Side-chain replacements in a nanobody against YneQ

The nanobody covered a surface of YneQ, a protein from Bacillota, where loops, helices and a strand brought aromatic side chains together with charged ones. All structures and effects on binding described here were computed, and none has been checked by experiment.

Target sequence: MAFGISRKELTAWKQKVKAGEVAFLTHFWLDDRFPDCNTVTKAGCIDIQKLVLWGKNYDLPPEWIDQKDGLPHFDLFGEKQKYILEQEGEWQQIERFQL

Starting nanobody sequence: QLQLQESGPGLVKPSETLSLTCTVSGGYVSDAYFFWSWIRQPPGKGLEWIGHISSAGITKYNPSLENRVTISVDTSKNQFSLKLSSVTAADTAVYYCARAWAGPGKQETIDYRGQGTLVTVSS

Predicted starting complex, target first:
Amino acid sequence: MAFGISRKELTAWKQKVKAGEVAFLTHFWLDDRFPDCNTVTKAGCIDIQKLVLWGKNYDLPPEWIDQKDGLPHFDLFGEKQKYILEQEGEWQQIERFQL
Amino acid sequence: QLQLQESGPGLVKPSETLSLTCTVSGGYVSDAYFFWSWIRQPPGKGLEWIGHISSAGITKYNPSLENRVTISVDTSKNQFSLKLSSVTAADTAVYYCARAWAGPGKQETIDYRGQGTLVTVSS
């Protein structure tokens, strides 16, 4: 269950993804299988080859790419979430969601 | 380079407890992306899921076995284990430890499996 983002934020993320950027969108997320995780970051890019190569830098297997709605993305959570956001300079999302 | 290695006795007497350990290398049992799983294959039958443990210590078991199964994790040794109590000849099988992954909206999927170890229940 995703929440804690505006329609405007979601639209902006989708536009960057469709433009071929590797773009990040963090939101609240609740899943009983992961009781210690309450946020997740979508790291998406329309160019699947570019997203695959980007993911290899962080040991993210291509099989983990979700292609729902035609917007390919990884779902980042746990220890990788903060680390990747730090390496990618996404400090505002880290601060906003207290990662 | 992930490797999963089963260890434990290959012969167990009826009514006793089957005990297996899986040693994980090239990865960590504490990784939130993964579920650490046990499966088995009785002779001439298909694979049967036994259960899993998450990095948070949350277990889920096959309902047909849940009264006899305990899965635990030891993060300091990077291991997870299976105990199956009150075994009978029907519990003779090749036992595999396995890693599964899941994320938002996804069912868990096994992506690595050990070589397996035969456990025979014999009087």

Residues are numbered sequentially along each chain, without an antibody numbering scheme. In the starting model, the binding loop CDR1 lay against target Arg33, Phe34, Trp64, Asp75, Phe77 and Lys80, while CDR2 met target Pro35. CDR3 reached target Trp29, Arg33, Trp64, Asp66 and Asp75. Each variant was made from and compared with the current lead, initially this starting design.

The first variant had glutamine in place of Phe35, a CDR1 residue that rested against target Arg33 and Phe34. The modelled interaction became much weaker, and phenylalanine stayed. No reliable binding arrangement emerged, perhaps because a polar amide could not cover that target loop as the ring had.

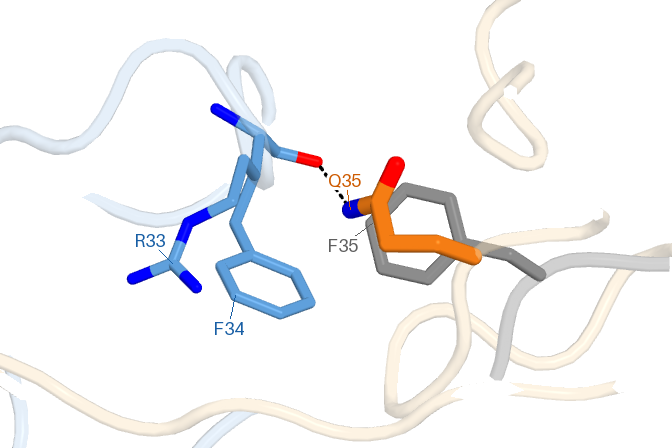
Glutamine in place of binder Phe35 near target Arg33 and Phe34, with the old side chain gray, the new one orange and target residues blue. The close-ups each come from a single predicted structure, whose polar contacts are dashed; some don't hold up in repeat predictions, and the text doesn't count them.

In CDR3, tyrosine was tried in place of Gly103, whose backbone formed a hydrogen bond with target Arg33. The modelled interaction grew much stronger, and this variant became the current lead. The tyrosine lay against target Trp64, Asp75 and Phe77 and hydrogen-bonded to the backbone of that aspartate. Its ring probably filled space between the target's aromatic side chains that glycine had left empty.

Neighboring contacts shifted too. Binder Ala32 now reached target Phe77, binder Trp101 reached target Glu63, and binder Pro104 reached target Phe34. Binder Tyr33 lost its hydrogen bond to target Asp75, and binder Phe35 lost contact with target Arg33 and Phe34. Some of the gain may therefore have come from a resettling of the interface.

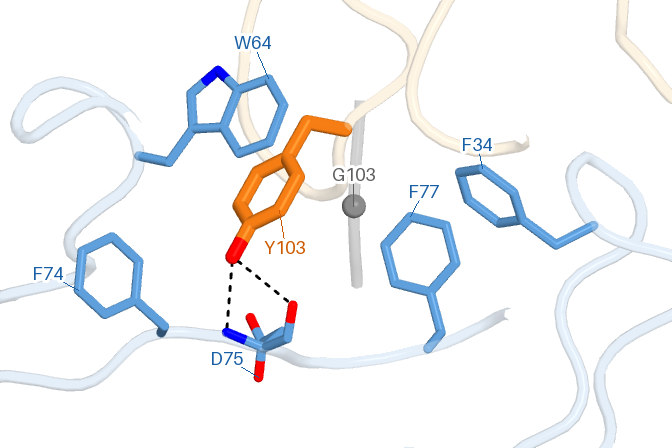
Tyrosine in place of binder Gly103, with target Phe34, Trp64, Phe74, Asp75 and Phe77.

With Tyr103 carried forward, the next variant put tyrosine in place of Gly105, a CDR3 residue that only grazed target Arg33. This was predicted to hurt badly, and the complex could not be modelled with confidence. The loop may have needed glycine's backbone freedom here, or lacked room for a ring.

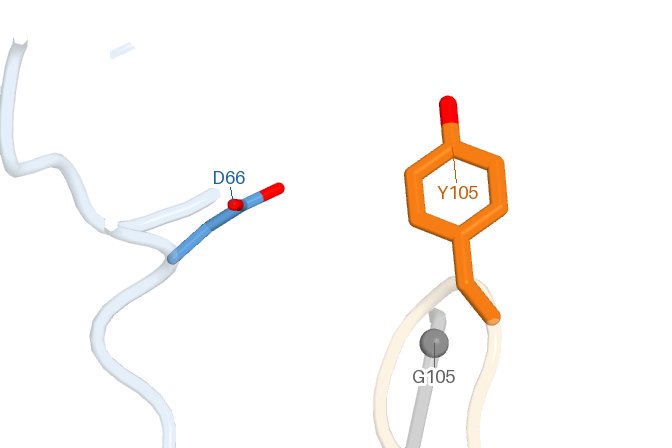
Tyrosine in place of binder Gly105, overlaid on the earlier design's pose, with target Asp66.

Arginine went in place of Pro104, which sat in CDR3 against target Trp29, Phe34 and Phe77. A much weaker modelled interaction followed, with the nanobody's position left uncertain. Proline probably both shaped the loop and offered a compact nonpolar surface to those rings, roles poorly suited to a long, charged side chain.

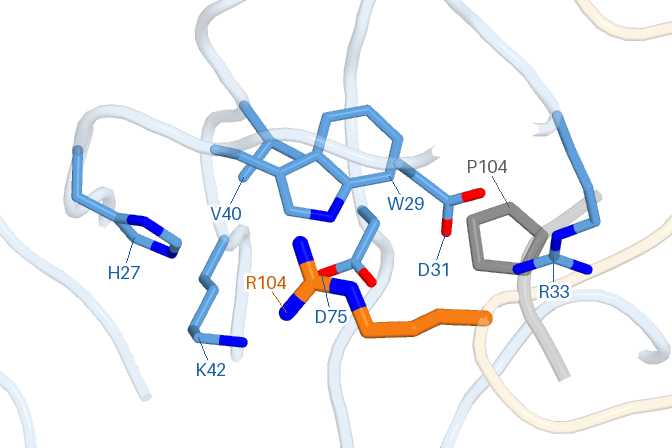
Arginine in place of binder Pro104, with target His27, Trp29, Asp31, Arg33, Val40, Lys42 and Asp75.

Another variant carried glutamate in place of Tyr33. This CDR1 tyrosine touched target Trp64, Phe77 and Lys80 and hydrogen-bonded to the backbone of target Phe77. The replacement was expected to hurt severely, and it yielded no dependable contacts. Any attraction to the target's lysine apparently could not make up for losing the tyrosine's fit.

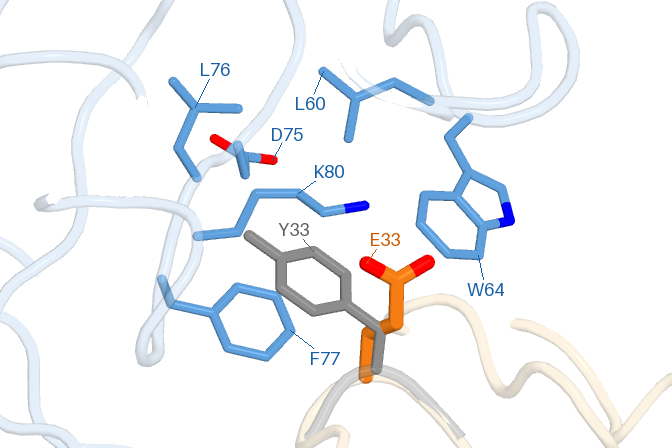
Glutamate in place of binder Tyr33, overlaid on the earlier design's pose, with target Leu60, Trp64, Asp75, Leu76, Phe77 and Lys80.

Methionine was tested in place of Trp101, the CDR3 residue lying against target Glu63 and Trp64. The modelled interaction weakened sharply, leaving no well-defined complex. Although methionine is also hydrophobic, its flexible chain likely made a poor substitute for the broad, rigid face of an indole ring.

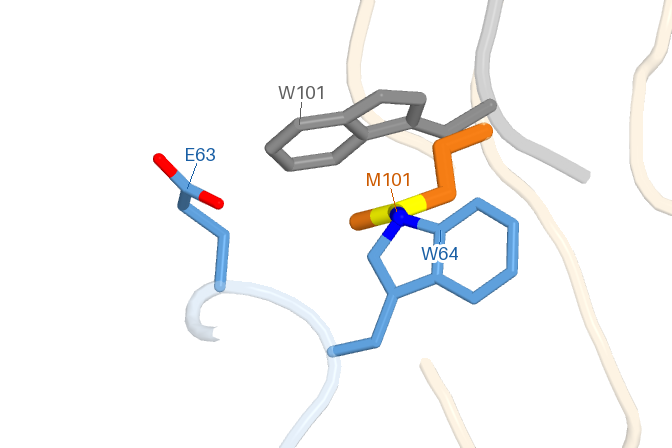
Methionine in place of binder Trp101, with target Glu63 and Trp64.

Back in CDR1, tryptophan in place of Tyr33 altered the residue that met target Trp64, Phe77 and Lys80. The predicted interaction was far weaker, and the nanobody could not be placed reliably. Together with the glutamate result, this suggested that the site depended on tyrosine's particular shape and its hydroxyl, which could bond to the target backbone. An aromatic ring alone was not enough.

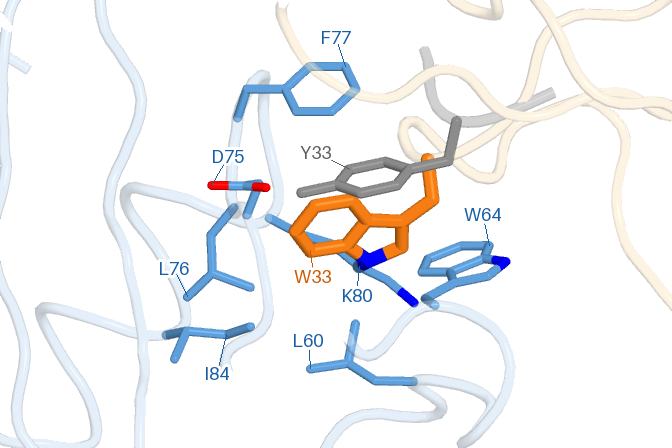
Tryptophan in place of binder Tyr33, with target Leu60, Trp64, Asp75, Leu76, Phe77, Lys80 and Ile84.

The next replacement was valine in place of Pro104, the CDR3 residue nestled against target Trp29, Phe34 and Phe77. It was expected to hurt greatly, and no convincing complex formed in the model. Valine is nonpolar and close to proline in size, so the arginine result was probably about more than charge or bulk. Both variants gave up the ring that restrains proline's backbone, which may have held this part of the loop in shape.

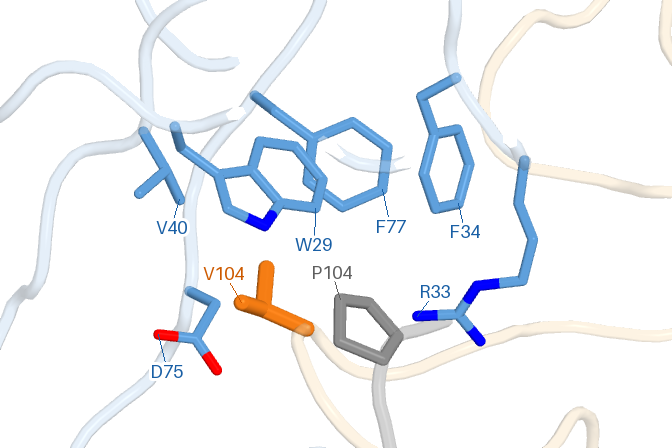
Valine in place of binder Pro104, with target Trp29, Arg33, Phe34, Val40, Asp75 and Phe77.

In CDR1, valine went in place of binder Phe34, whose ring touched target Trp64. This weakened the modelled interaction greatly and left the binding geometry unresolved. A short, branched side chain probably could not reach the target's tryptophan as phenylalanine had.

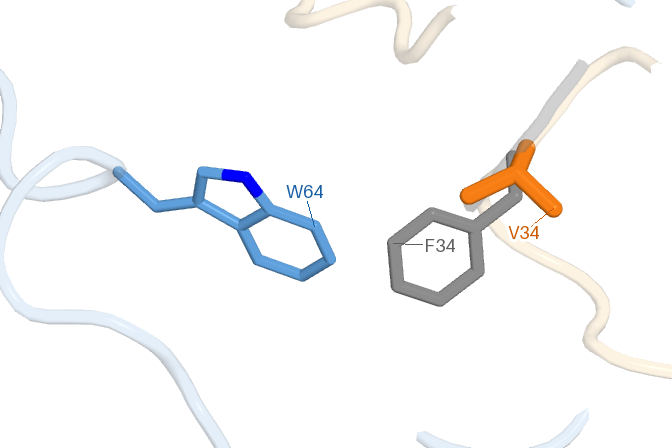
Valine in place of binder Phe34, with target Trp64.

Proline was then put in place of Tyr103, the CDR3 residue that contacted target Trp64, Asp75 and Phe77. The computed interaction came out much weaker, with no trustworthy arrangement of the two chains. Losing the aromatic ring and its hydrogen bond was a likely cause, and proline may also have distorted the loop.

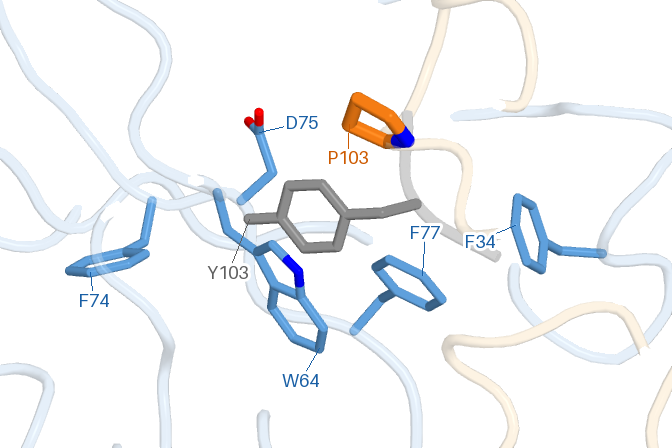
Proline in place of binder Tyr103, with target Phe34, Trp64, Phe74, Asp75 and Phe77.

In CDR2, a variant had arginine in place of Ala56, which rested on target Pro35. It was predicted to hurt a great deal, and the model gave no clear placement for the nanobody. A close approach to the target's proline may have suited a methyl group while leaving little room for a large, charged side chain.

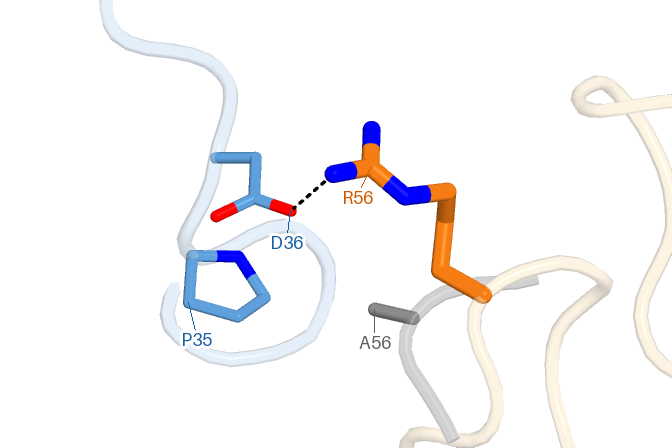
Arginine in place of binder Ala56, with target Pro35 and Asp36.

Leucine was tried in place of Ala102, a CDR3 residue in only faint contact with target Phe34 and Phe77. The modelled interaction got stronger, and Leu102 joined Tyr103 in the current lead. Leucine settled against target Arg33 and Phe34. Its extra reach plausibly let it cover the phenyl ring and the nonpolar stem of the arginine, the pair that binder Phe35 had touched at the start.

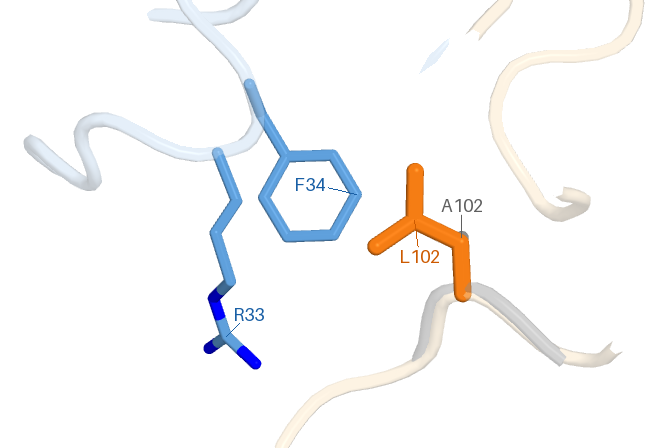
Leucine in place of binder Ala102, with target Arg33 and Phe34.

Further along CDR3, arginine went in place of Lys106, which in the current lead lay against target Trp64 and hydrogen-bonded to the backbone of target Glu63. The result was a far weaker modelled interaction, with contacts too uncertain to interpret. Since the positive charge was preserved, geometry was the likelier cause. Arginine's wide, flat end may not have fitted where lysine's small amino group met the target backbone.

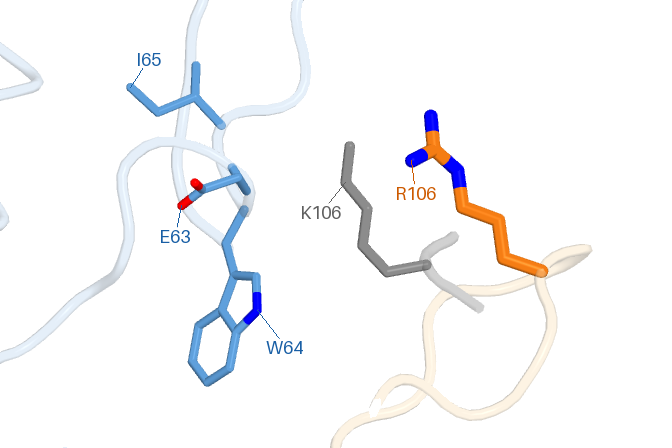
Arginine in place of binder Lys106, overlaid on the earlier design's pose, with target Glu63, Trp64 and Ile65.

Valine in place of Ile58 shortened a CDR2 side chain that touched target Pro35. The predicted interaction stayed about the same, and the current lead kept isoleucine. Valine still rested on the target's proline, suggesting that either branched, nonpolar residue could make this contact and that isoleucine's extra carbon added little.

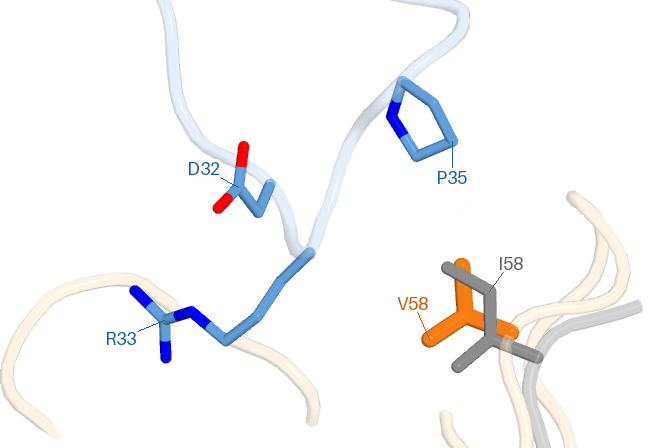
Valine in place of binder Ile58, with target Asp32, Arg33 and Pro35.

Valine was also tested in place of Ala32, a CDR1 residue in contact with target Phe77. This was expected to help, and Val32 was carried forward with Leu102 and Tyr103. Valine met the same target phenylalanine, probably covering more of its ring. Elsewhere, binder Lys106 gained a hydrogen bond to the backbone of target Ile65, so a small adjustment across the interface may also have contributed.

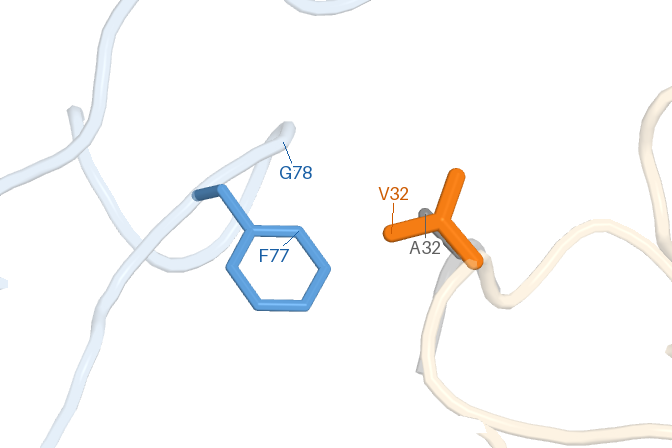
Valine in place of binder Ala32, with target Phe77 and Gly78.

Glycine in place of Tyr103 restored the starting residue at the CDR3 position where tyrosine touched target Trp64, Asp75 and Phe77 and bonded to the aspartate's backbone. The modelled interaction became much weaker, and the nanobody no longer had a well-determined position. Even with Val32 and Leu102 present, the binder appeared to depend on the tyrosine's contacts, in agreement with the proline result.

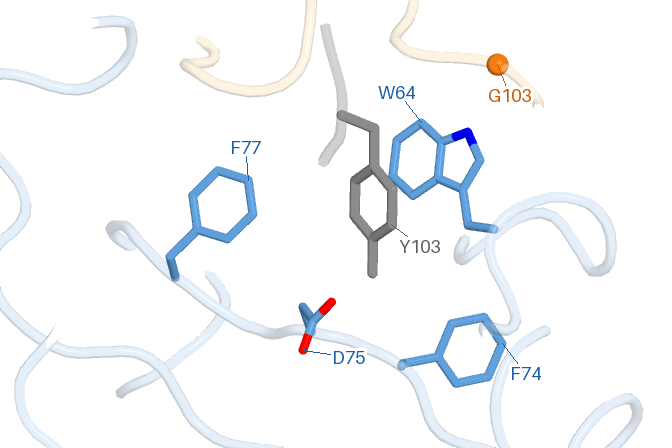
Glycine in place of binder Tyr103, overlaid on the earlier design's pose, with target Trp64, Phe74, Asp75 and Phe77.

Another CDR3 variant had phenylalanine in place of Lys106, which by then hydrogen-bonded to the backbones of target Glu63 and Ile65 while lying along target Trp64. The replacement was predicted to hurt severely, and the model offered no firm view of the complex. A phenyl ring might suit a neighboring tryptophan, but it cannot donate hydrogen bonds. Taken with the arginine result, this pointed to a need for both lysine's slender chain and its compact polar tip.

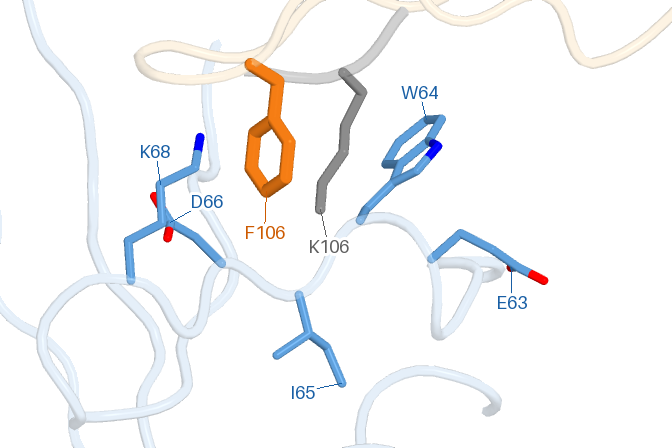
Phenylalanine in place of binder Lys106, with target Glu63, Trp64, Ile65, Asp66 and Lys68.

Glutamate was put in place of Trp101, whose indole ring in CDR3 met target Glu63 and Trp64. The computed interaction weakened by a wide margin, and how the chains would meet was left in doubt. As with methionine, losing the broad ring was a likely reason. A negative charge beside the target's own glutamate may have added repulsion.

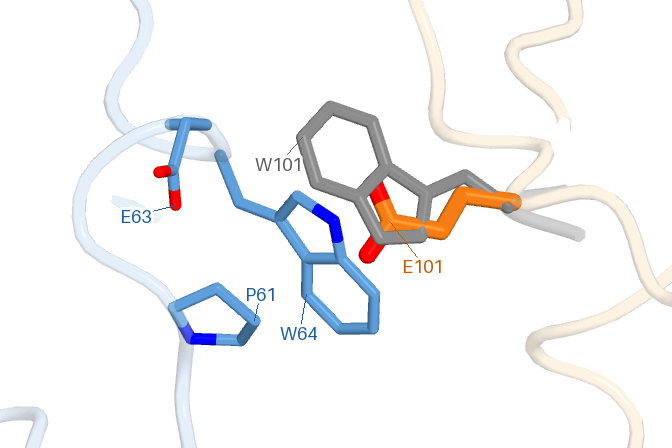
Glutamate in place of binder Trp101, with target Pro61, Glu63 and Trp64.

Glycine was tried in place of Leu102, the CDR3 residue resting on target Arg33 and Phe34. This was expected to hurt badly, and it gave no reliable interface. The preference for leucine over both alanine and glycine fitted a role for nonpolar bulk against this target loop, although glycine may also have made CDR3 too flexible.

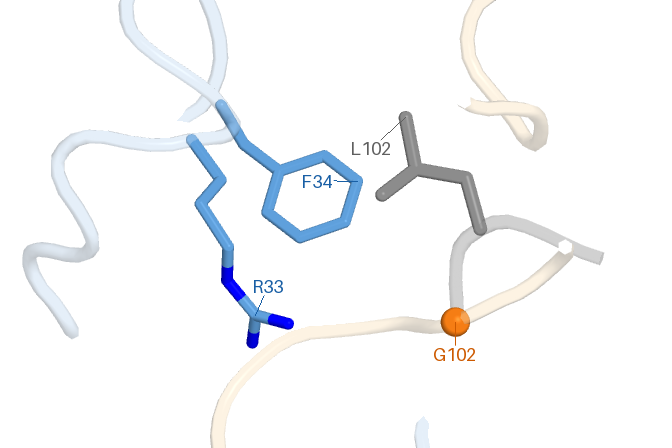
Glycine in place of binder Leu102, with target Arg33 and Phe34.

The best design overall had valine in place of Ala32, leucine in place of Ala102 and tyrosine in place of Gly103. Its modelled interaction was much stronger than that of the starting nanobody, and its interface was predicted with confidence.

Final nanobody sequence: QLQLQESGPGLVKPSETLSLTCTVSGGYVSDVYFFWSWIRQPPGKGLEWIGHISSAGITKYNPSLENRVTISVDTSKNQFSLKLSSVTAADTAVYYCARAWLYPGKQETIDYRGQGTLVTVSS

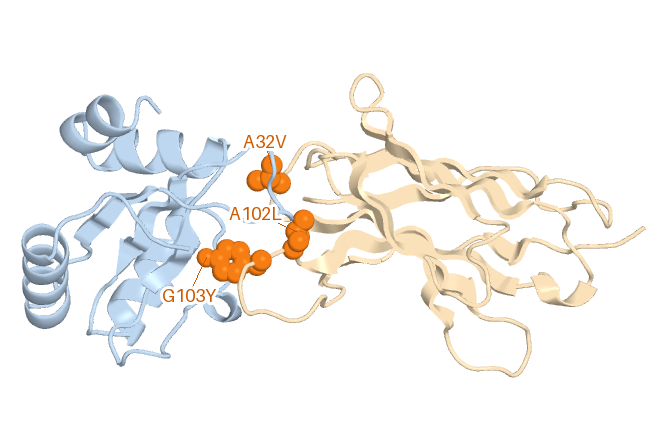
The whole final complex, with the target pale blue, the binder pale orange and the side chains that differ from the start as orange spheres.

The predictions favored a binder that surrounded target Trp64 and Phe77 with aromatic side chains of particular shapes. Binder Tyr33 and Tyr103 each touched both rings and hydrogen-bonded to the target backbone, while binder Phe34 and Trp101 added further contact with the target's tryptophan. Nonpolar side chains were favored around this center: valine at binder position 32 against target Phe77, leucine at 102 against target Arg33 and Phe34, and proline at 104 against target Trp29, Phe34 and Phe77. Lysine was preferred at binder position 106, where it reached the backbones of target Glu63 and Ile65. Target Pro35 was suited by alanine at binder position 56 and by either isoleucine or valine at 58.

The predictions argued against trading the binder's aromatic contact residues for smaller or charged ones, against glycine at positions 102 and 103, and against the bulky residues tried at 56 and 105. They also gave reason to avoid relying on chemical similarity, since tryptophan in place of Tyr33, valine in place of Pro104 and arginine in place of Lys106 were all expected to hurt the binder greatly.